Client: The target is osmotically inducible protein C from Streptomyces: MPSSERSPQSAHPPRDLYSAEARSLHGTGRVDVSGRAGLPVGAPRELGGTGQGYDPEQLYAAALATCLHQAVVIAATETGVDPADSEVTARVHLGDGGAQRYTFAATAEVSLPSAGDRRERVIEHALRICPLAEHLDPPPA

The starting minibinder is: MYEFRLPDSTVRIRQDADGRIRRFLVENSGPSVFVFFGKRLKRRVSEAYLRREAERLEAYVRRVRARR

Predicted complex (target, then binder):
């Protein structure tokens, strides 16, 4: 489906550096990702699915972990911190928002063993680099 | 910037120039920093509110750790 309702007139960035597309079709159990073999997907058993394949929360956590970790490596390198053995763990929480609607929240845990007293400065810089970090809500209370 | 020293962690809360609240929890032991992604606030919030937020974040991390 075209994205005409989100036209360029809605104040998106002036330059498009890269794009990727994913396509989900009912009944296939897969999501097609351009330039890659597709991924097995499905709903978690907790929400009535088969429990097979990756669920949306897992895919979102993977994207966040990958994006933030790449940003951590960049920020560490620019600060003179060795990124070796660094690790990012992302957690995505599906919550009950009341009135029969769901909510998402996300957190991240960053381990940066070689950072010493520069650890938080590196992480703050990484948060400015990683575009996914700016759009996520805090975890549920 | 606010800093709350709690029993198991220190929570630092900072508002960026664009108004987003970033929250960092550093456990008293270990190499990790938990990052809680912020939301934009359009008005000033009280220190008491931020302290309650910090305590909730520590409780969240305790729950994460207890699942091991």
């Amino acid at each position: 489906m075209p994205s005409s309702e989100r036209s360029p007139q809605s104040a998106h960035p002036p330059r498009d550096l890269y794009s990727a597309e994913a396509r989900s079709l009912h009944g296939t159990g897969r999501v097609d990702v351009s330039g890659r073999a597709g991924l097995p997907v499905g709903a978690p058993r907790e929400l009535g699915g088969t429990g097979q394949g990756y669920d949306p929360e897992q895919l979102y956590a993977a994207a966040l972990a990958t994006c933030l970790h790449q940003a951590v490596v960049i920020a560490a390198t620019e600060t003179g911190v060795d990124p070796a053995d660094s690790e990012v763990t992302a957690r995505v929480h599906l919550g009950d928002g009341g009135a029969q609607r769901y909510t998402f929240a996300a957190t991240a845990e960053v381990s940066l063993p070689s950072a010493g007293d520069r650890r938080e400065r590196v992480i703050e810089h990484a948060l400015r680099i990683c575009p996914l970090a700016e759009h996520l809500d805090p975890p549920p209370a | 910037m606010y800093e709350f020293r709690l029993p198991d962690s220190t929570v630092r809360i900072r508002q960026d120039a664009d108004g987003r609240i970033r929250r960092f929890l550093v456990e008293n032991s270990g190499p990790s920093v938990f990052v809680f992604f912020g939301k934009r606030l359009k008005r000033r919030v009280s220190e008491a509110y931020l302290r309650r937020e910090a305590e909730r974040l520590e409780a969240y991390v305790r729950r994460v750790r207890a699942r091991r």

Where do they meet?

Consultant: The binder's fourth strand pairs with target Ala108 and Val110. Its sheet covers the target helix around Ile123 and Leu127, and its helix reaches target His93 and Thr107. All structures and outcomes here are computed predictions, untested by experiment. Edited residues are always the binder's, and their contact partners the target's.

Client: Arg22 rests on Leu127, and Tyr60 hydrogen-bonds to His93 and Thr107. Which direction does binding move with Arg22Val + Tyr60His?

Consultant: Downward, by prediction, so the start remains the working design. No reliable placement emerges, so contacts cannot explain the drop.

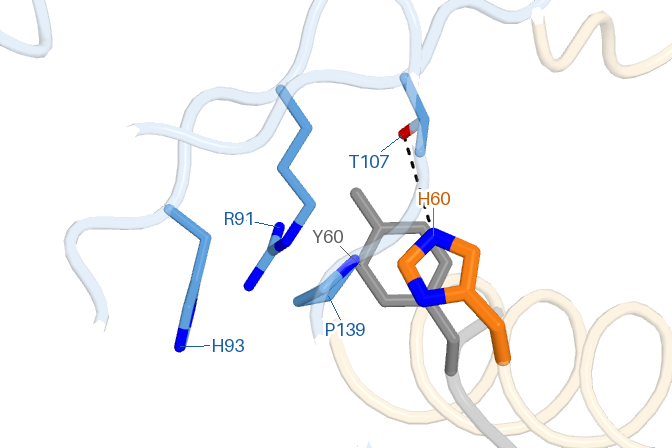
Tyr60His near target His93 and Thr107, with the old side chain gray, the new orange and target residues blue. Throughout, dashed lines are the polar contacts of just the one model drawn; a bond that most other predictions lack is treated as absent in the text.

Client: Phe37, on strand four, contacts target Leu64, Ala108, Leu127 and Leu136, among others; Arg68 sits near like-charged Arg91. Does Phe37Leu + Arg68Gln cost us anything?

Consultant: No, predicted binding gains greatly, and this becomes the working design. The binder shifts, Leu37 forms a backbone hydrogen bond with Leu136, and binder Arg20 and Arg23 bond to the target backbone. Gln68 only grazes Arg91. A smaller side chain may let the strand settle, and reduced repulsion may also help.

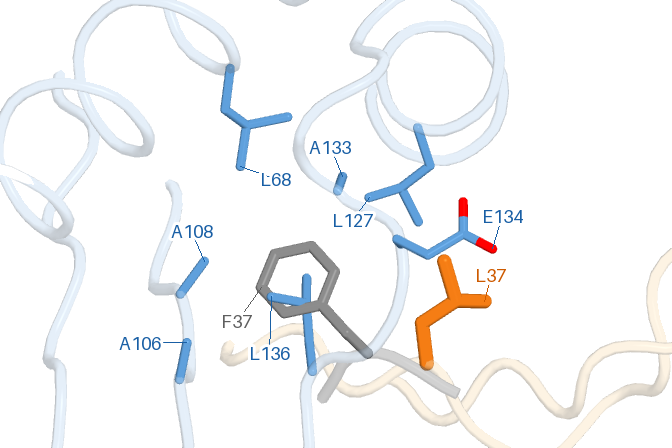
Phe37Leu among target Ala108, Leu127, Ala133 and Leu136.

Client: Phe36 lies against Thr107 and Pro138, and helix residue Arg56 salt-bridges Asp137. Would Phe36Trp + Arg56Lys hurt the grip?

Consultant: Yes, it is expected to weaken sharply. Trp36 adds Pro139, but Lys56 and binder Arg23 both lose hold of Asp137. Extra packing apparently cannot replace those salt bridges.

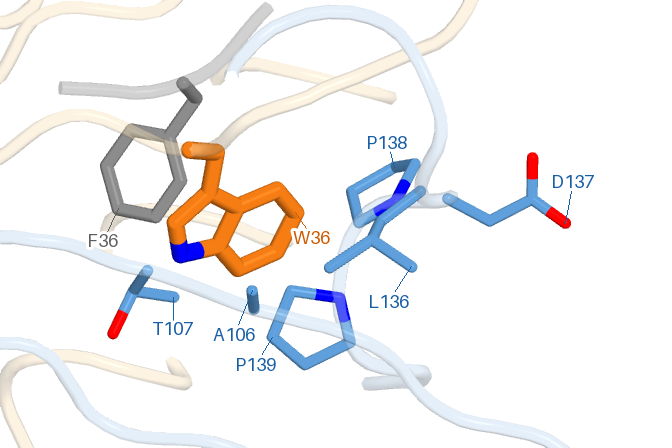
Phe36Trp beside target Thr107, Pro138 and Pro139.

Client: Gly38, on strand four, brushes His135, while helix residue Glu58 has no lasting contact. Is binding better with Gly38Asn + Glu58Tyr?

Consultant: Yes, better as modelled, and both edits join the working design. Asn38 only skims His135 through Asp137, and Tyr58 finds no steady partner. Binder Gly30 and Pro31 gain backbone bonds to target Arg119 and Leu112 respectively, so the benefit may be indirect.

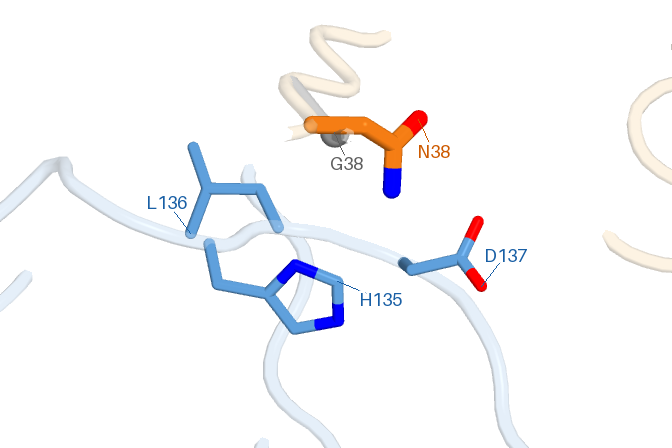
Gly38Asn beside target His135, Leu136 and Asp137.

Client: Loop residue Pro31 also touches Pro113 and Arg119, and helix residue Leu57 touches Pro138. Tell me whether Pro31Thr + Leu57Lys leaves binding better or worse.

Consultant: Worse, by prediction. Thr31 keeps the loop contacts and Lys57 adds a salt bridge to Asp137, but binder Arg20 loses its hydrogen bonds to the backbone of target Leu127 and Ala133. Proline's rigidity may matter too.

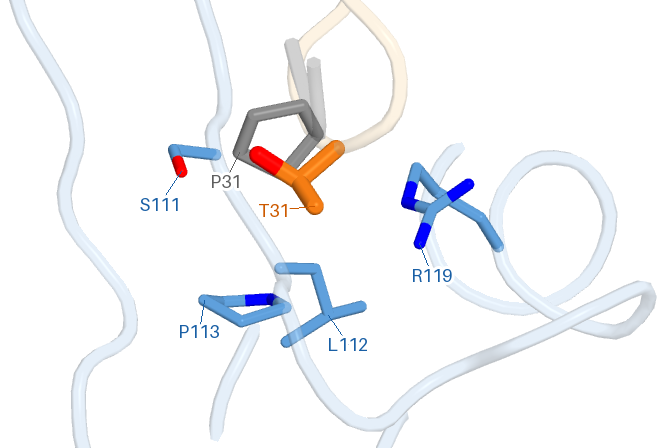
Pro31Thr near target Leu112, Pro113 and Arg119.

Client: Near that same proline, Val33 pairs with Val110 and leans on Arg119 and Ile123. Is binding enhanced by Pro31Asp + Val33Ile?

Consultant: No, predicted binding is greatly diminished. Asp31 trades the Leu112 backbone bond for a bond to Ser111, Ile33 adds Glu120, and binder Arg20 again loses both bonds. Either edit could be unsettling the fit.

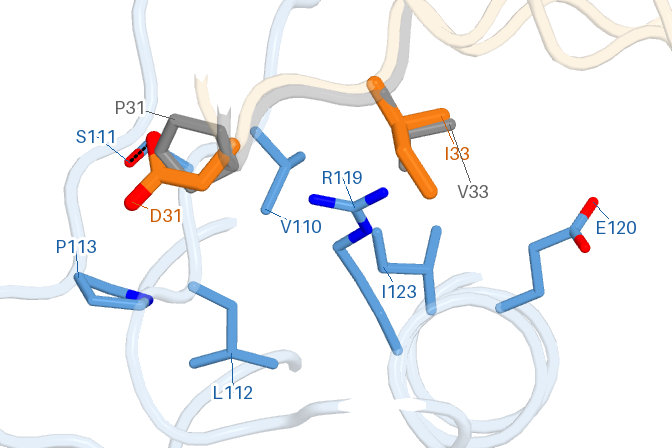
Pro31Asp and Val33Ile near target Val110, Ser111, Arg119 and Ile123.

Client: Asp16, on strand two, grazes Glu124. Tyr60 now touches Pro138 and Pro139 besides His93 and Thr107. Which way does binding move with Asp16Pro + Tyr60Asp?

Consultant: Steeply downward in the prediction, with no dependable docking. Proline may disrupt the strand, and aspartate probably cannot fill the ring's space.

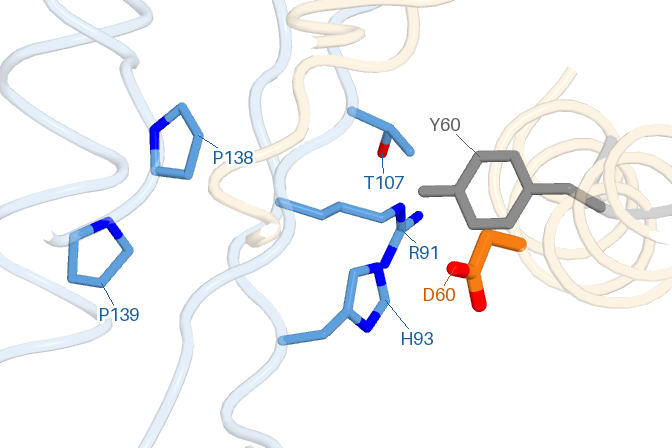
Tyr60Asp near target His93, Thr107, Pro138 and Pro139.

Client: Tyr2, on strand one, has no steady contact, and Gly30's backbone bonds to Arg119. Does Tyr2Ile + Gly30Ser cost us anything?

Consultant: Yes, computed binding drops. Ile2 remains unengaged, while Ser30 loses the Arg119 bond and merely brushes Glu109. The loop may need a conformation that glycine adopts more easily.

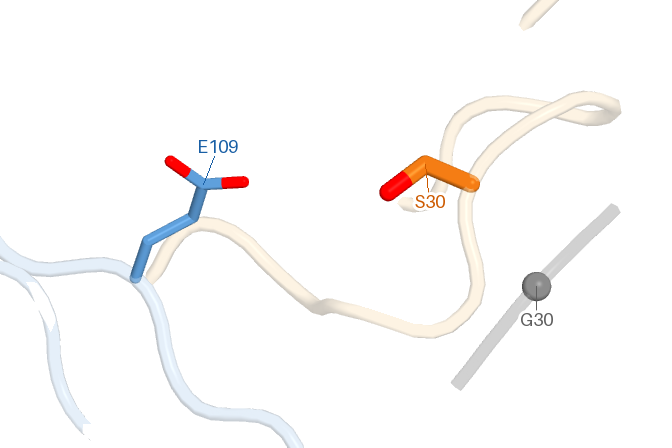
Gly30Ser near target Glu109.

Client: Arg23, on strand three, salt-bridges Asp137, and Phe36 contacts Thr107, Leu136 and Pro138. Would Arg23Trp + Phe36Met hurt the grip?

Consultant: Yes, the modelled grip is far weaker. Trp23 has no stable partner, and Met36 retains only Thr107. Losing both a charge pair and broad aromatic packing is the likely cause.

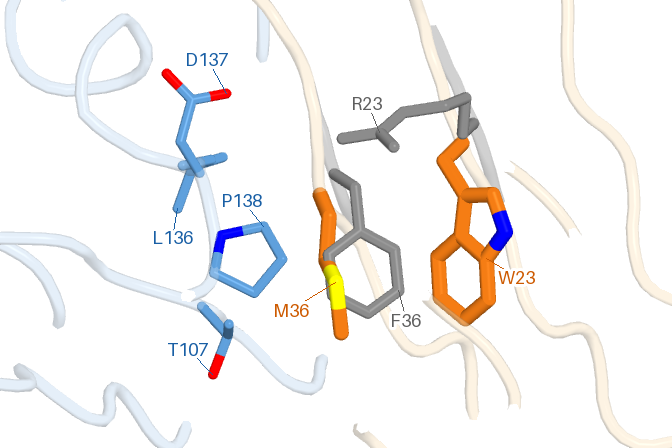
Arg23Trp and Phe36Met near target Thr107, Leu136, Asp137 and Pro138.

Client: Arg22 lies across Glu124 and Leu127, and Val33 against Arg119 and Ile123. Is binding better with Arg22Leu + Val33Ile?

Consultant: No, it is predicted to be worse. Leu22 keeps only Glu124, and Ile33 adds Glu120. Arginine's reach and charge may suit this helix better, though the trial cannot separate the edits.

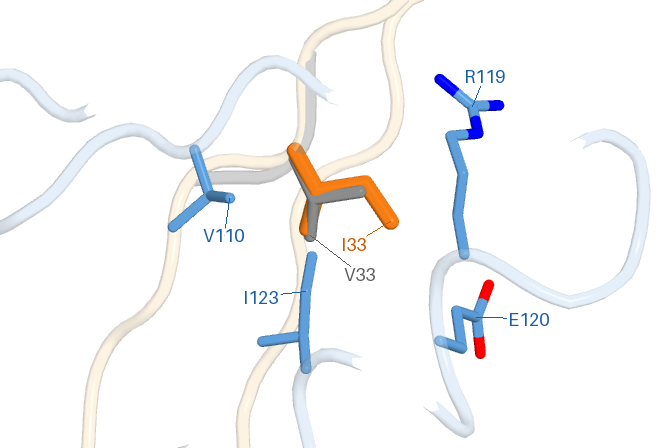
Val33Ile near target Val110, Arg119, Glu120 and Ile123.

Client: Leu37 touches Glu134 and pairs with Leu136; helix residue Arg63 skims Pro139 and Ala141. Does Leu37Phe + Arg63Ala leave binding better or worse than the working design?

Consultant: Far worse, as computed. Phe37 still touches Leu136 but loses the backbone bond, and Ala63 makes no steady contact. This mirrors the earlier Phe37Leu gain and suggests the ring is too bulky, although both trials include a second edit.

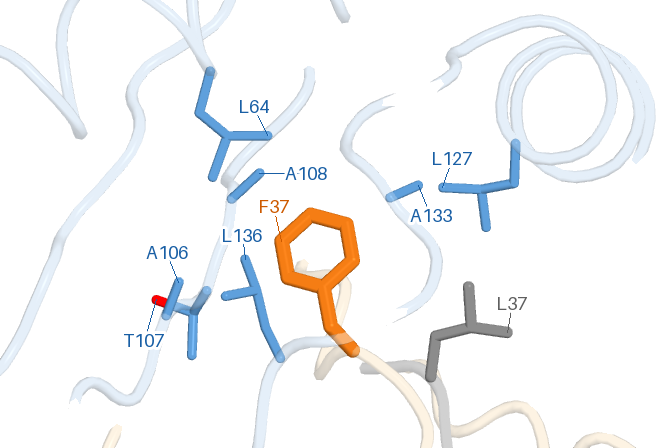
Leu37Phe among target Leu64, Ala108, Leu127 and Leu136.

Client: Pro31 bonds to Leu112 and Arg119, while Val35 pairs with Ala108 and touches Leu127. Is binding enhanced by Pro31Asp + Val35Ile?

Consultant: No, it is greatly diminished in the model. Asp31 gains a salt bridge to Arg119, and Ile35 reaches Val110, Ile123 and Leu136, yet binder Arg20 loses its backbone partners. Added bulk may nudge the sheet out of place.

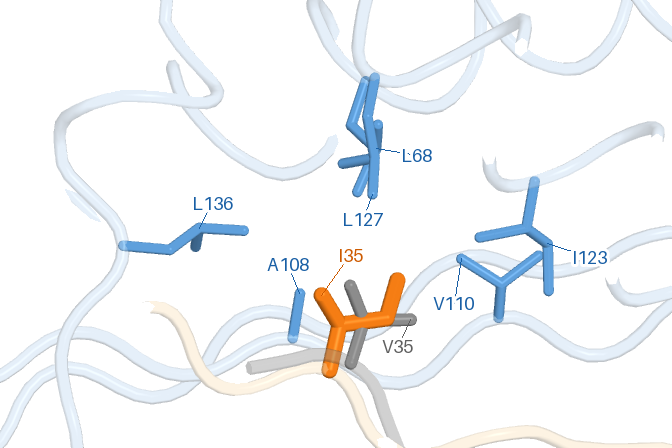
Val35Ile among target Ala108, Val110, Ile123, Leu127 and Leu136.

Client: Leu37 sits against Glu134 and Leu136, and Arg56 pairs with Asp137. Which direction does binding move with Leu37Glu + Arg56Tyr?

Consultant: Sharply downward, by prediction. Glu37 keeps the backbone bond but brings negative charge near Asp137. Tyr56 contacts Pro138 and bonds to Pro139's backbone, giving up the salt bridge. Both changes plausibly suit this acidic loop poorly.

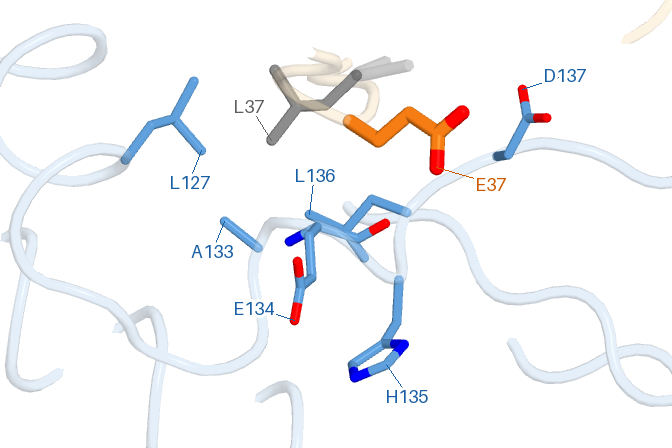
Leu37Glu near target Glu134, Leu136 and Asp137.

Client: With Val33 against Arg119 and Ile123, and Leu37 against Glu134 and Leu136, does Val33Ile + Leu37Glu cost us anything?

Consultant: Yes, much predicted binding is lost. Ile33 keeps valine's contacts, while Glu37 retains the backbone bond without leucine's packing. That bond alone seems insufficient.

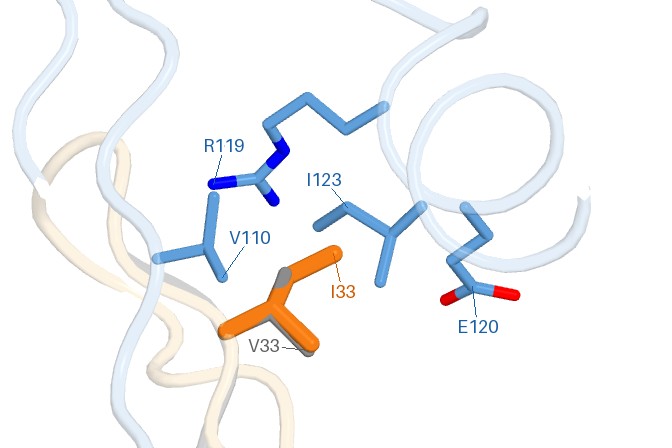
Val33Ile beside target Val110, Arg119 and Ile123.

Client: Phe34, on strand four, rests on Glu109, and Tyr60 hydrogen-bonds to His93 and Thr107. Would Phe34Leu + Tyr60Phe hurt the grip?

Consultant: Yes, severe weakening is expected, and the binder's placement becomes uncertain. Phenylalanine lacks the hydroxyl for those bonds, a plausible cause, but Phe34Leu may contribute.

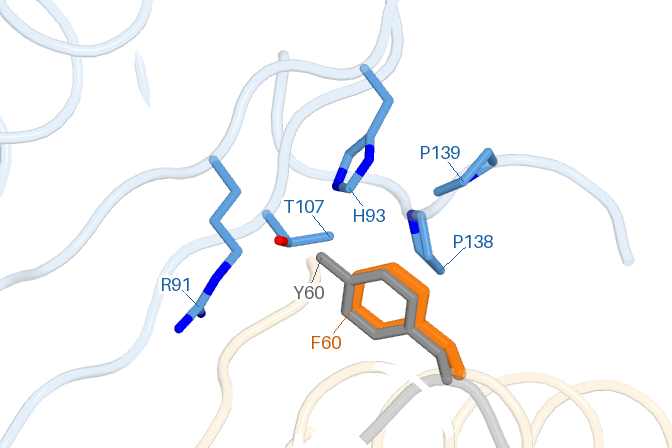
Tyr60Phe near target His93, Thr107 and Pro138.

Client: Val26, on strand three, touches Glu120, close to Val33's partners Arg119 and Ile123. Is binding better with Val26Arg + Val33Ile?

Consultant: No, far worse in the model. Arg26 approaches Arg119, probably causing repulsion, and Ile33 adds Glu120. Binder Arg20 gains a salt bridge to target Glu134 but loses its backbone partners.

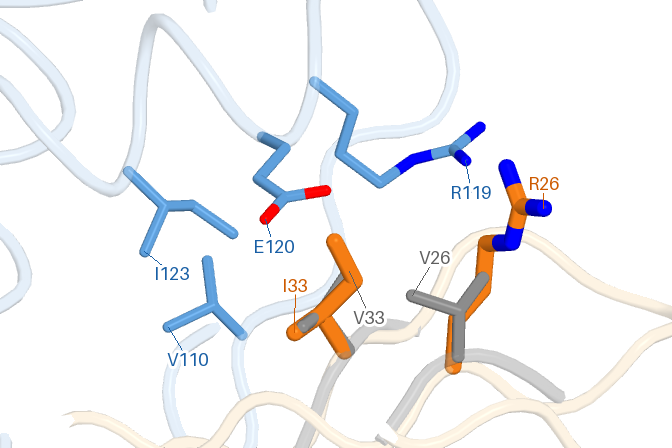
Val26Arg and Val33Ile near target Arg119, Glu120 and Ile123.

Client: Which design is best overall?

Consultant: The working design carrying Phe37Leu + Gly38Asn + Glu58Tyr + Arg68Gln, which has a confidently modelled interface and is predicted to bind far better than the start: MYEFRLPDSTVRIRQDADGRIRRFLVENSGPSVFVFLNKRLKRRVSEAYLRREAERLYAYVRRVRARQ

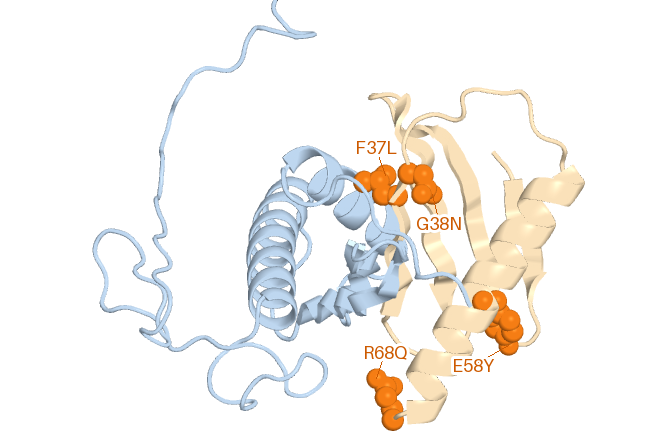
The final complex, with the target pale blue, the binder pale orange and side chains differing from the start as orange spheres.

Client: What does this target want from a binder?

Consultant: The predictions favor a strand that pairs with target Val110, Ala108 and Leu136 through compact hydrophobic residues: binder Val33, Val35 and Leu37. Binder Gly30 and Pro31 extend that backbone bonding, Phe36 supplies aromatic packing, and Tyr60 offers both a ring and a hydroxyl to target His93 and Thr107.

They also favor arginines facing acidic residues: binder Arg12 and Arg14 at target Glu120 and Glu124, and binder Arg23 and Arg56 at target Asp137. Binder Arg20's bonds to the backbone of target Leu127 and Ala133 look worth protecting, since many poorer variants lose them even while gaining other contacts.

Because the edits come in pairs, individual preferences remain inferences. On the binder, the predictions argue against isoleucine at 33 or 35, phenylalanine or glutamate at 37, replacing Gly30, Pro31 or Tyr60, and placing like charges beside target Arg119 or Asp137.